Tuning an antibody Fv against a TusA family sulfurtransferase

The target, a sulfurtransferase TusA family protein from Candidatus Desantisbacteria: MDIKTIEPVKEIDVLGRVCPYPLVMTKKATKGLISGNVIKILCDSEPSVTKEIPAFCEKNGLQMESVRLEDKGYWEVFVMKP

The starting Fv: VH: QVQLQQSRAELARPGASVKMSCKASGYIFTTDDAQWVKQRPGQALEWIGYILLDYDVPKNNQKFKDKATLTADKSSSTAYMQLSSLTSDDSAVYYCAREDDDAEYWGQGTTLTVSS VL: DIVLTQSPAILSVTPGDSVSLSCRASQSVFFALHWYQQRSHESPRLLITYATVLASGIPSRFSGNGSGTDFTLNINSVETEDFGMYFCQQELSSPYTFGGGTKLEIK

Structure prediction before any mutation:
């Protein structure tokens, strides 16, 4: 299933924030998610999107997908509790 | 407040197996994982693995793949670790830990002594 | 496996001193590094998560800094309850390894 098409239950704006803040906010946002819930994170920190958030998701059994918006210079990151 | 109660100390012979438990009480919405850590006397902590209680799905440190088997019973909020084919190198304190927000809760440890 | 090297192995101080403990990773772990305290005969206790974030209930005299491969735990004005072992752990890549520890002892 393409998790980008699921309506997110939360949207988290961490644009302009530096590591580790985007990851910390992502972790907080996943608290209390039930199966099938998706959150969306707006993030312009490459280490957060490519390393830190993926590692957190792997540890916690969460699925993720990211889309780079080249025209805006940031990522939309989608995290789902399976 | 979350409290983690680990099972009591074990004395075992080489080649035997033991099963330890880690029971959480006091908070229903704790983290959905439990991690296990080994510490031999006077030595550093060694990560064994974790288990996702919601799914009863373990992930082990490759070094413990054939040594430690992690299971869980979500209904009783209990994580288990079975150690097999015991040797004297398995003599250690084994801790479990569970996370909630910015806090991490640790059990009191279970001491395993393996002796002839 | 990612190796974490802690230094010094032993640090002898007087209460009231301020100290810094080092943890170096064999490859970048970004900010995925945590600090633990373990007093004699006690379970470990999380102090700092993700390199810089103070864990719930931890006194503000503890702080962390660094990223990538070089990390520091700072204790401003050591208290008598602070003596014990300090470990770092990385959670970027499994296995989530610990450092060898630094013993903070009374001079």
């Amino acid at each position: 299933m393409d998790i980008k098409t699921i309506e997110p239950v939360k949207e988290i704006d961490v644009l302009g924030r530096v590591c580790p803040y985007p990851l910390v906010m992502t972790k907080k946002a996943t608290k209390g998610l039930i199966s099938g819930n998706v959150i969306k994170i707006l993030c312009d920190s490459e280490p957060s999107v490519t390393k830190e958030i993926p590692a957190f998701c792997e540890k916690n059994g969460l699925q993720m997908e990211s889309v780079r918006l080249e025209d805006k210079g940031y990522w939309e990151v989608f995290v789902m509790k399976p | 407040q979350v409290q983690l109660q680990q099972s009591r100390a074990e004395l075992a012979r080489p080649g035997a197996s033991v099963k330890m438990s880690c029971k959480a009480s006091g908070y229903i919405f704790t983290t959905d994982d439990a991690q296990w850590v080994k510490q031999r006397p006077g030595q550093a902590l060694e990560w064994i693995g974790y288990i996702l209680l919601d799914y009863d799905v373990p992930k082990n440190n490759q070094k413990f793949k054939d040594k430690a088997t992690l299971t869980a019973d979500k209904s009783s909020s209990t994580a288990y670790m079975q150690l097999s084919s015991l040797t004297s190198d398995d003599s250690a304190v084994y801790y479990c830990a569970r996370e909630d927000d910015d806090a991490e809760y640790w059990g009191q440890g279970t001491t395993l002594t393996v002796s002839s | 496996d990612i190796v974490l090297t802690q230094s010094p192995a032993i640090l002898s101080v007087t209460p009231g001193d301020s100290v810094s403990l080092s943890c170096r990773a064999s490859q970048s772990v970004f900010f995925a590094l945590h600090w633990y305290q373990q007093r004699s005969h006690e379970s470990p206790r999380l102090l700092i998560t993700y390199a810089t974030v103070l864990a719930s209930g931890i006194p503000s005299r503890f702080s962390g800094n660094g990223s990538g491969t070089d990390f520091t735990l700072n204790i401003n004005s050591v208290e008598t309850e602070d003596f014990g072992m300090y470990f770092c752990q990385q959670e970027l890549s499994s296995p989530y390894t610990f450092g060898g520890g630094t013993k903070l002892e009374i001079k």

Numbering is sequential along each chain, not by an antibody scheme. Structures and binding changes here are a computational model's predictions, and none is an experimental observation.

The site is mostly helical. The target offers a hydrophobic patch at Cys19, Pro20, Tyr21, Leu23 and Val24, and a charged stretch including Lys51, Glu52, Glu58 and Lys59. Initially, light-chain aromatic rings lie against both, while heavy-chain Glu99 forms a salt bridge with target Lys27, and heavy-chain Asp32 and Asp54 pair with target Lys81. Each candidate is built from and compared with the working design, meaning the best so far.

1. Light-chain Thr52 to Ile makes predicted binding much stronger. In CDR-L2, the threonine only grazes target Pro20, whereas isoleucine rests against both Pro20 and Tyr21. A larger, nonpolar side chain probably covers these rings better than a small polar one. This becomes the working design.

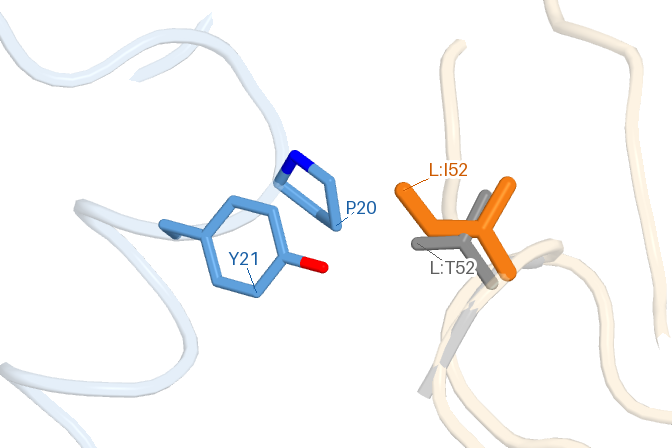
Light-chain Thr52 to Ile, with the old side chain gray, the new one orange, and target Pro20 and Tyr21 blue. These views use one predicted model apiece and draw its polar contacts as dashes; a bond that most other predictions lack is treated as absent in the text.

2. Light-chain Phe30 to Trp with light-chain Ile52 to Lys is predicted to destabilize the complex severely. In CDR-L1, the phenylalanine spans target Pro47, Lys51 and Glu52, but tryptophan misses Glu52. The lysine gives up target Tyr21, and hydrogen bonds to target Glu52 and Pro82 disappear. Charge on the hydrophobic patch may hurt, though either replacement could be responsible.

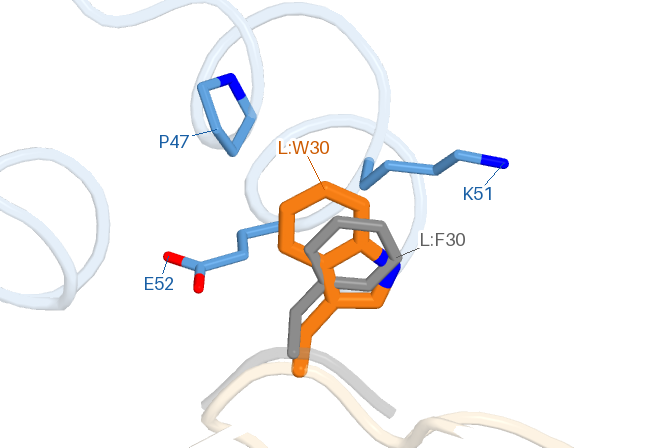
Light-chain Phe30 to Trp beside target Pro47, Lys51 and Glu52.

3. With heavy-chain Lys59 to His and light-chain Tyr50 to Ile, the Fv is far less likely to bind, by the model. Beforehand, the CDR-H2 lysine just brushes target Glu58, and the CDR-L2 tyrosine covers target Pro20 and Leu23. The candidate cannot be placed reliably on the target, so there are no new contacts to interpret.

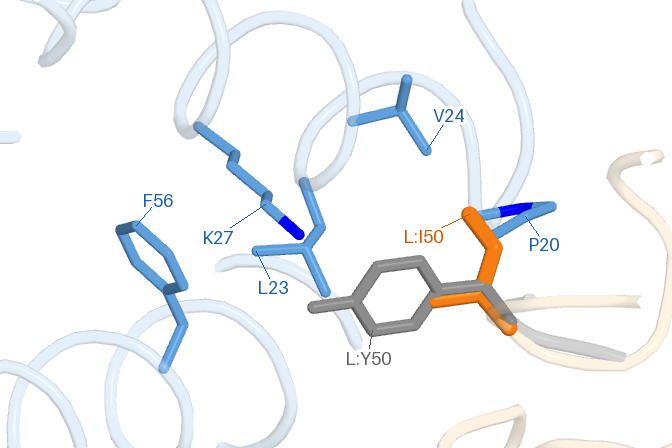
Light-chain Tyr50 to Ile, laid onto the earlier design's pose, near target Pro20, Leu23 and Val24.

4. Light-chain Phe30 to Trp and light-chain Leu92 to Tyr give weaker predicted binding. Tryptophan again misses target Glu52, and light-chain Phe31 loses its packing and backbone hydrogen bond there. In CDR-L3, the leucine's faint contact with target Lys51 and Ala55 gives way to nothing steady. A new salt bridge from heavy-chain Asp33 to target Lys59 apparently cannot compensate.

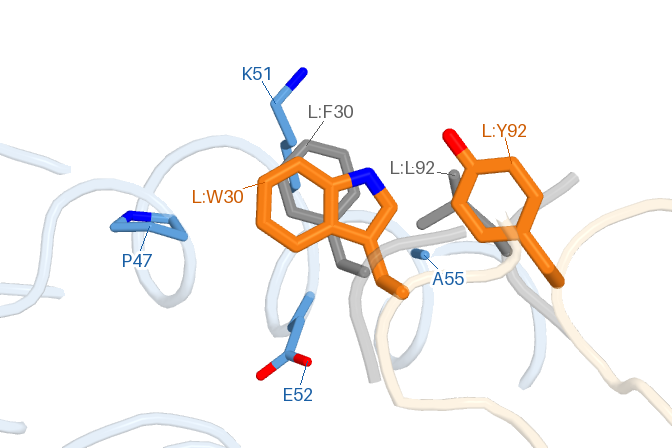
Light-chain Phe30 to Trp and Leu92 to Tyr, with target Pro47, Lys51, Glu52 and Ala55.

5. Light-chain Tyr50 to Ile alone is predicted to diminish binding. Isoleucine keeps target Pro20 and Leu23 and adds Val24, but light-chain Ile52 loses target Tyr21. The flat tyrosine ring may seat the loop in a way a branched side chain cannot, so hydrophobicity alone seems insufficient.

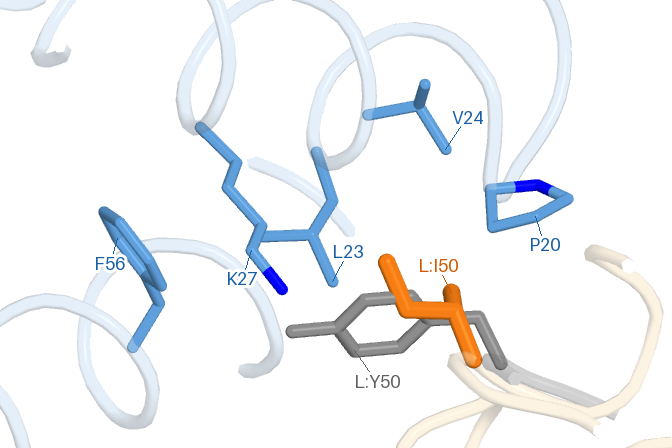
Light-chain Tyr50 to Ile among target Pro20, Leu23, Val24, Lys27 and Phe56.

6. Light-chain Phe30 to Ser plus light-chain Leu92 to Val is less likely to bind, by the model. Serine trades the ring's broad packing for a hydrogen bond to target Glu52, while light-chain Phe31 loses its backbone bond to that residue. Valine only skims target Ala55. Both side chains shrink, and the lost surface plausibly outweighs the new bond.

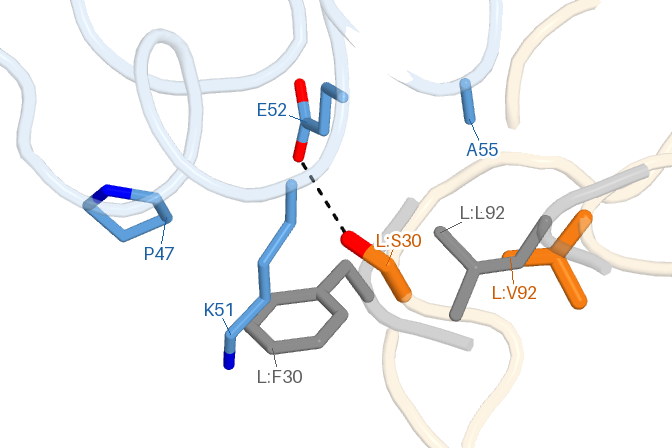
Light-chain Phe30 to Ser and Leu92 to Val, facing target Pro47, Lys51, Glu52 and Ala55.

7. After heavy-chain Thr31 to Val and heavy-chain Leu52 to Ser, predicted binding is weaker. The CDR-H1 replacement merely exchanges a marginal contact with target Asn60 for one with Lys81. In CDR-H2, the leucine lies against target Asn60, whereas serine holds no stable contact. That loss is the likelier cause, though it is not isolated.

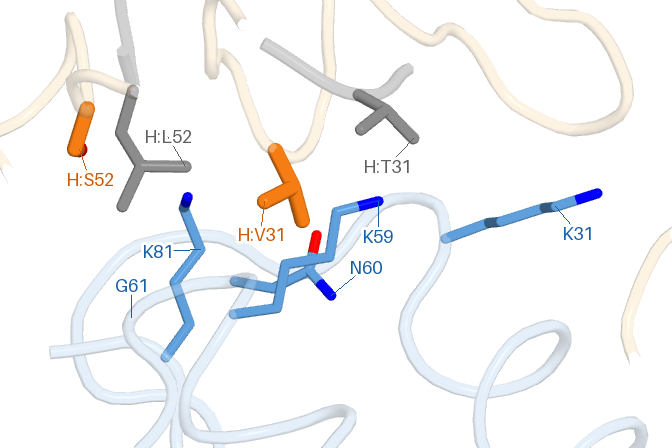
Heavy-chain Thr31 to Val and Leu52 to Ser, near target Asn60 and Lys81.

8. Light-chain Leu92 to Ala with light-chain Tyr96 to Pro is predicted to diminish binding sharply. Neither new CDR-L3 residue engages the target steadily, so the tyrosine's packing against target Lys59 is gone. CDR-L1 also loses contacts with target Lys51 and Glu52, despite gaining Cys19. Proline may distort the loop as well as removing a ring.

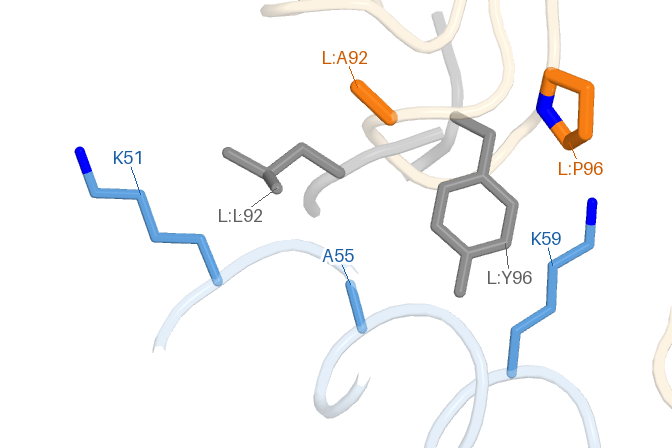
Light-chain Leu92 to Ala and Tyr96 to Pro, with target Lys51, Ala55 and Lys59.

9. Light-chain Phe31 to His and light-chain Val53 to Ile are predicted to stabilize the complex. In CDR-L1, histidine preserves the packing against target Cys19, Pro20 and Glu52 and the backbone bond to Glu52, and its polar ring adds a hydrogen bond to that glutamate. In CDR-L2, isoleucine settles against target Tyr21, which valine hardly reaches. Either could explain the gain, and both enter the working design.

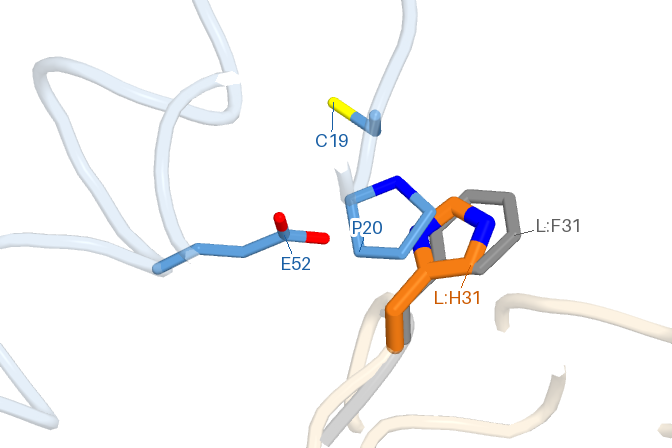
Light-chain Phe31 to His beside target Cys19, Pro20 and Glu52.

10. Heavy-chain Asp33 to Gly and heavy-chain Asp102 to Ser leave predicted binding essentially unchanged. These CDR-H1 and CDR-H3 positions have no persistent target contact before or after, which probably explains why their charges are dispensable. The working design keeps both aspartates.

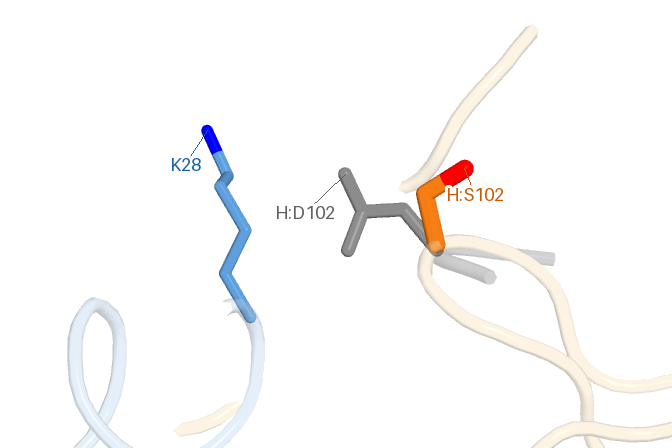
Heavy-chain Asp102 to Ser, shown with target Lys28.

11. Heavy-chain Tyr55 to His with light-chain Tyr96 to Phe weakens predicted binding. In CDR-H2, histidine drops the tyrosine's glancing contacts with target Gly61, Lys81 and Pro82. Phenylalanine still lies against target Lys59, whose backbone gains a hydrogen bond from heavy-chain Tyr50. These small changes do not clearly explain the decline.

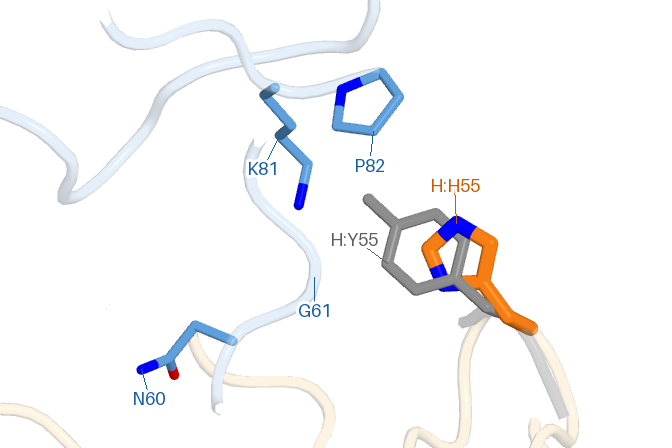
Heavy-chain Tyr55 to His near target Asn60, Gly61, Lys81 and Pro82.

12. The candidate with light-chain Phe30 to Asp and light-chain Leu92 to Met is much less likely to bind, by the model. Aspartate forms a salt bridge with target Lys51, but abandons Pro47 and sits close to the negatively charged Glu52. Methionine touches the target as lightly as leucine does. Repulsion and lost ring packing are the probable costs, so a salt bridge should be judged together with its neighbours.

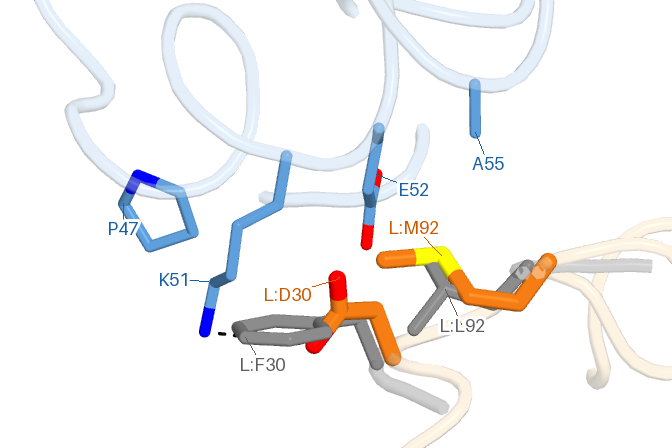
Light-chain Phe30 to Asp and Leu92 to Met, with target Pro47, Lys51, Glu52 and Ala55.

13. Heavy-chain Tyr50 to Asp and light-chain Tyr96 to Asp are predicted to destabilize the complex. Both tyrosines, from CDR-H2 and CDR-L3, press against target Lys59. The light-chain aspartate pairs with its charge, while the heavy-chain one finds no steady partner. The pose shifts, adding light-chain contacts but breaking heavy-chain ones with target Glu58, Asn60 and Lys81. This lysine's long side chain seems better served by rings than by extra acids.

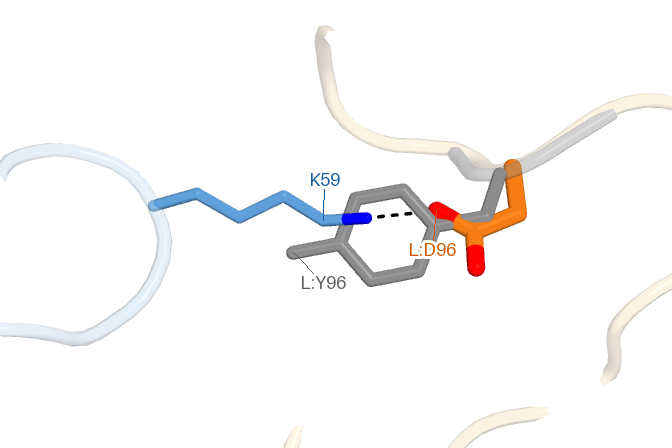
Light-chain Tyr96 to Asp at target Lys59, with the old binder laid onto the new pose.

14. With heavy-chain Lys59 to Arg and light-chain Tyr96 to Phe, predicted binding is weaker. Arginine loses the lysine's hydrogen bond to the backbone of target Glu58, and light-chain His31 loses packing against target Glu52. Phenylalanine keeps its contact with target Lys59. It also appears in candidate 11, so the missing hydroxyl may matter, but neither candidate tests that alone.

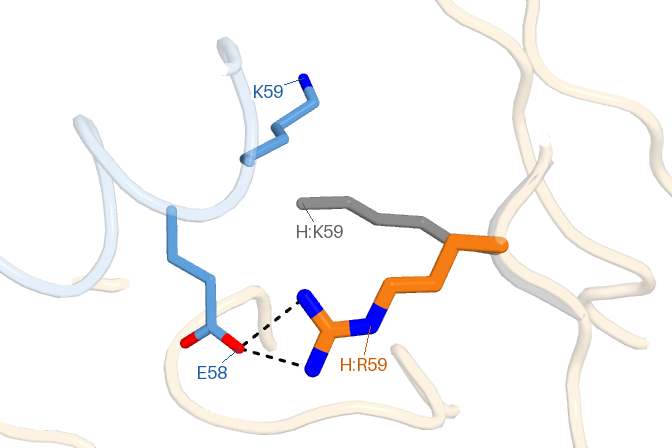
Heavy-chain Lys59 to Arg beside target Glu58 and Lys59.

15. Light-chain Phe30 to Tyr with light-chain Ala32 to Val is predicted to boost binding. Tyrosine retains the ring's contacts with target Pro47, Lys51 and Glu52, and valine reaches Glu52 where alanine has no steady contact. Filling that space in CDR-L1 may be the benefit, though the tyrosine could contribute too. Both join the working design.

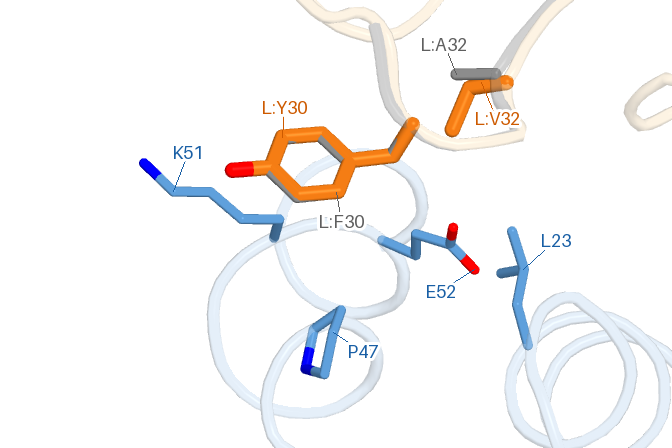
Light-chain Phe30 to Tyr and Ala32 to Val, with target Leu23, Pro47, Lys51 and Glu52.

16. Heavy-chain Leu52 to Lys and light-chain Tyr30 to Leu make the Fv less likely to bind, by the model. Lysine only grazes target Asn60, where the old side chain fits closely, and the new light-chain leucine misses target Pro47. Light-chain His31 also loses a hydrogen bond to target Glu52, and light-chain Ile53 leaves target Tyr21, suggesting a looser fit overall.

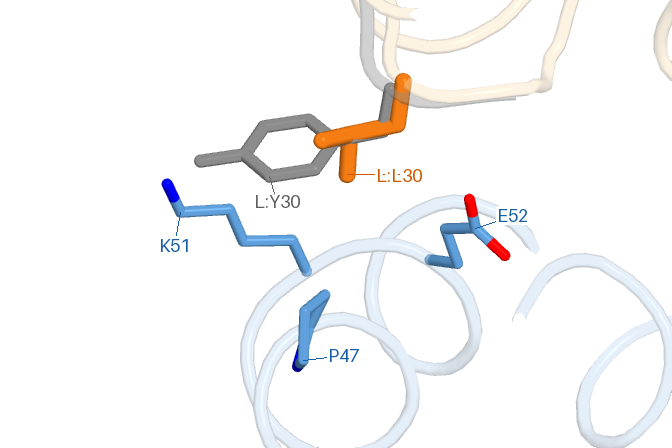
Light-chain Tyr30 to Leu beside target Pro47, Lys51 and Glu52.

The best design is candidate 15, with much stronger predicted binding than the start and a confidently modelled interface. It carries light-chain Phe30 to Tyr, Phe31 to His, Ala32 to Val, Thr52 to Ile and Val53 to Ile, with the heavy chain unchanged.

Its sequence: VH: QVQLQQSRAELARPGASVKMSCKASGYIFTTDDAQWVKQRPGQALEWIGYILLDYDVPKNNQKFKDKATLTADKSSSTAYMQLSSLTSDDSAVYYCAREDDDAEYWGQGTTLTVSS VL: DIVLTQSPAILSVTPGDSVSLSCRASQSVYHVLHWYQQRSHESPRLLITYAIILASGIPSRFSGNGSGTDFTLNINSVETEDFGMYFCQQELSSPYTFGGGTKLEIK

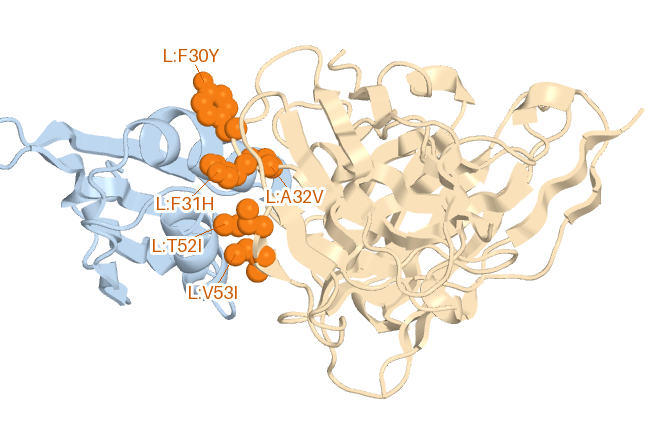
The whole final complex, with the target pale blue, the binder pale orange and side chains that differ from the start as orange spheres.

On the target patch around Pro20 and Tyr21, the predictions favor light-chain Tyr50 alongside nonpolar Ile52 and Ile53. The evidence is cleanest for Tyr50 and Ile52, since all other preferences come from paired replacements. Around target Pro47, Lys51 and Glu52, they favor Tyr or Phe at light-chain 30, a hydrogen-bonding ring such as His at 31, and a compact hydrophobic residue such as Val at 32.

Target Lys59 appears best held by heavy-chain Tyr50 and light-chain Tyr96, with light-chain Glu91 supplying the opposite charge. The favored design also keeps heavy-chain Leu52 against target Asn60, heavy-chain Lys59 at the backbone of target Glu58, and light-chain Leu92 against target Lys51. Heavy-chain Asp54, Glu99 and Asp101 pair with target Lys81, Lys27 and Lys31, respectively, although no candidate varies them.

The predictions argue against Trp or nonaromatic residues at light-chain 30, Pro at light-chain 96, and exchanging a well-packed side chain for a charged one, even when that creates a salt bridge.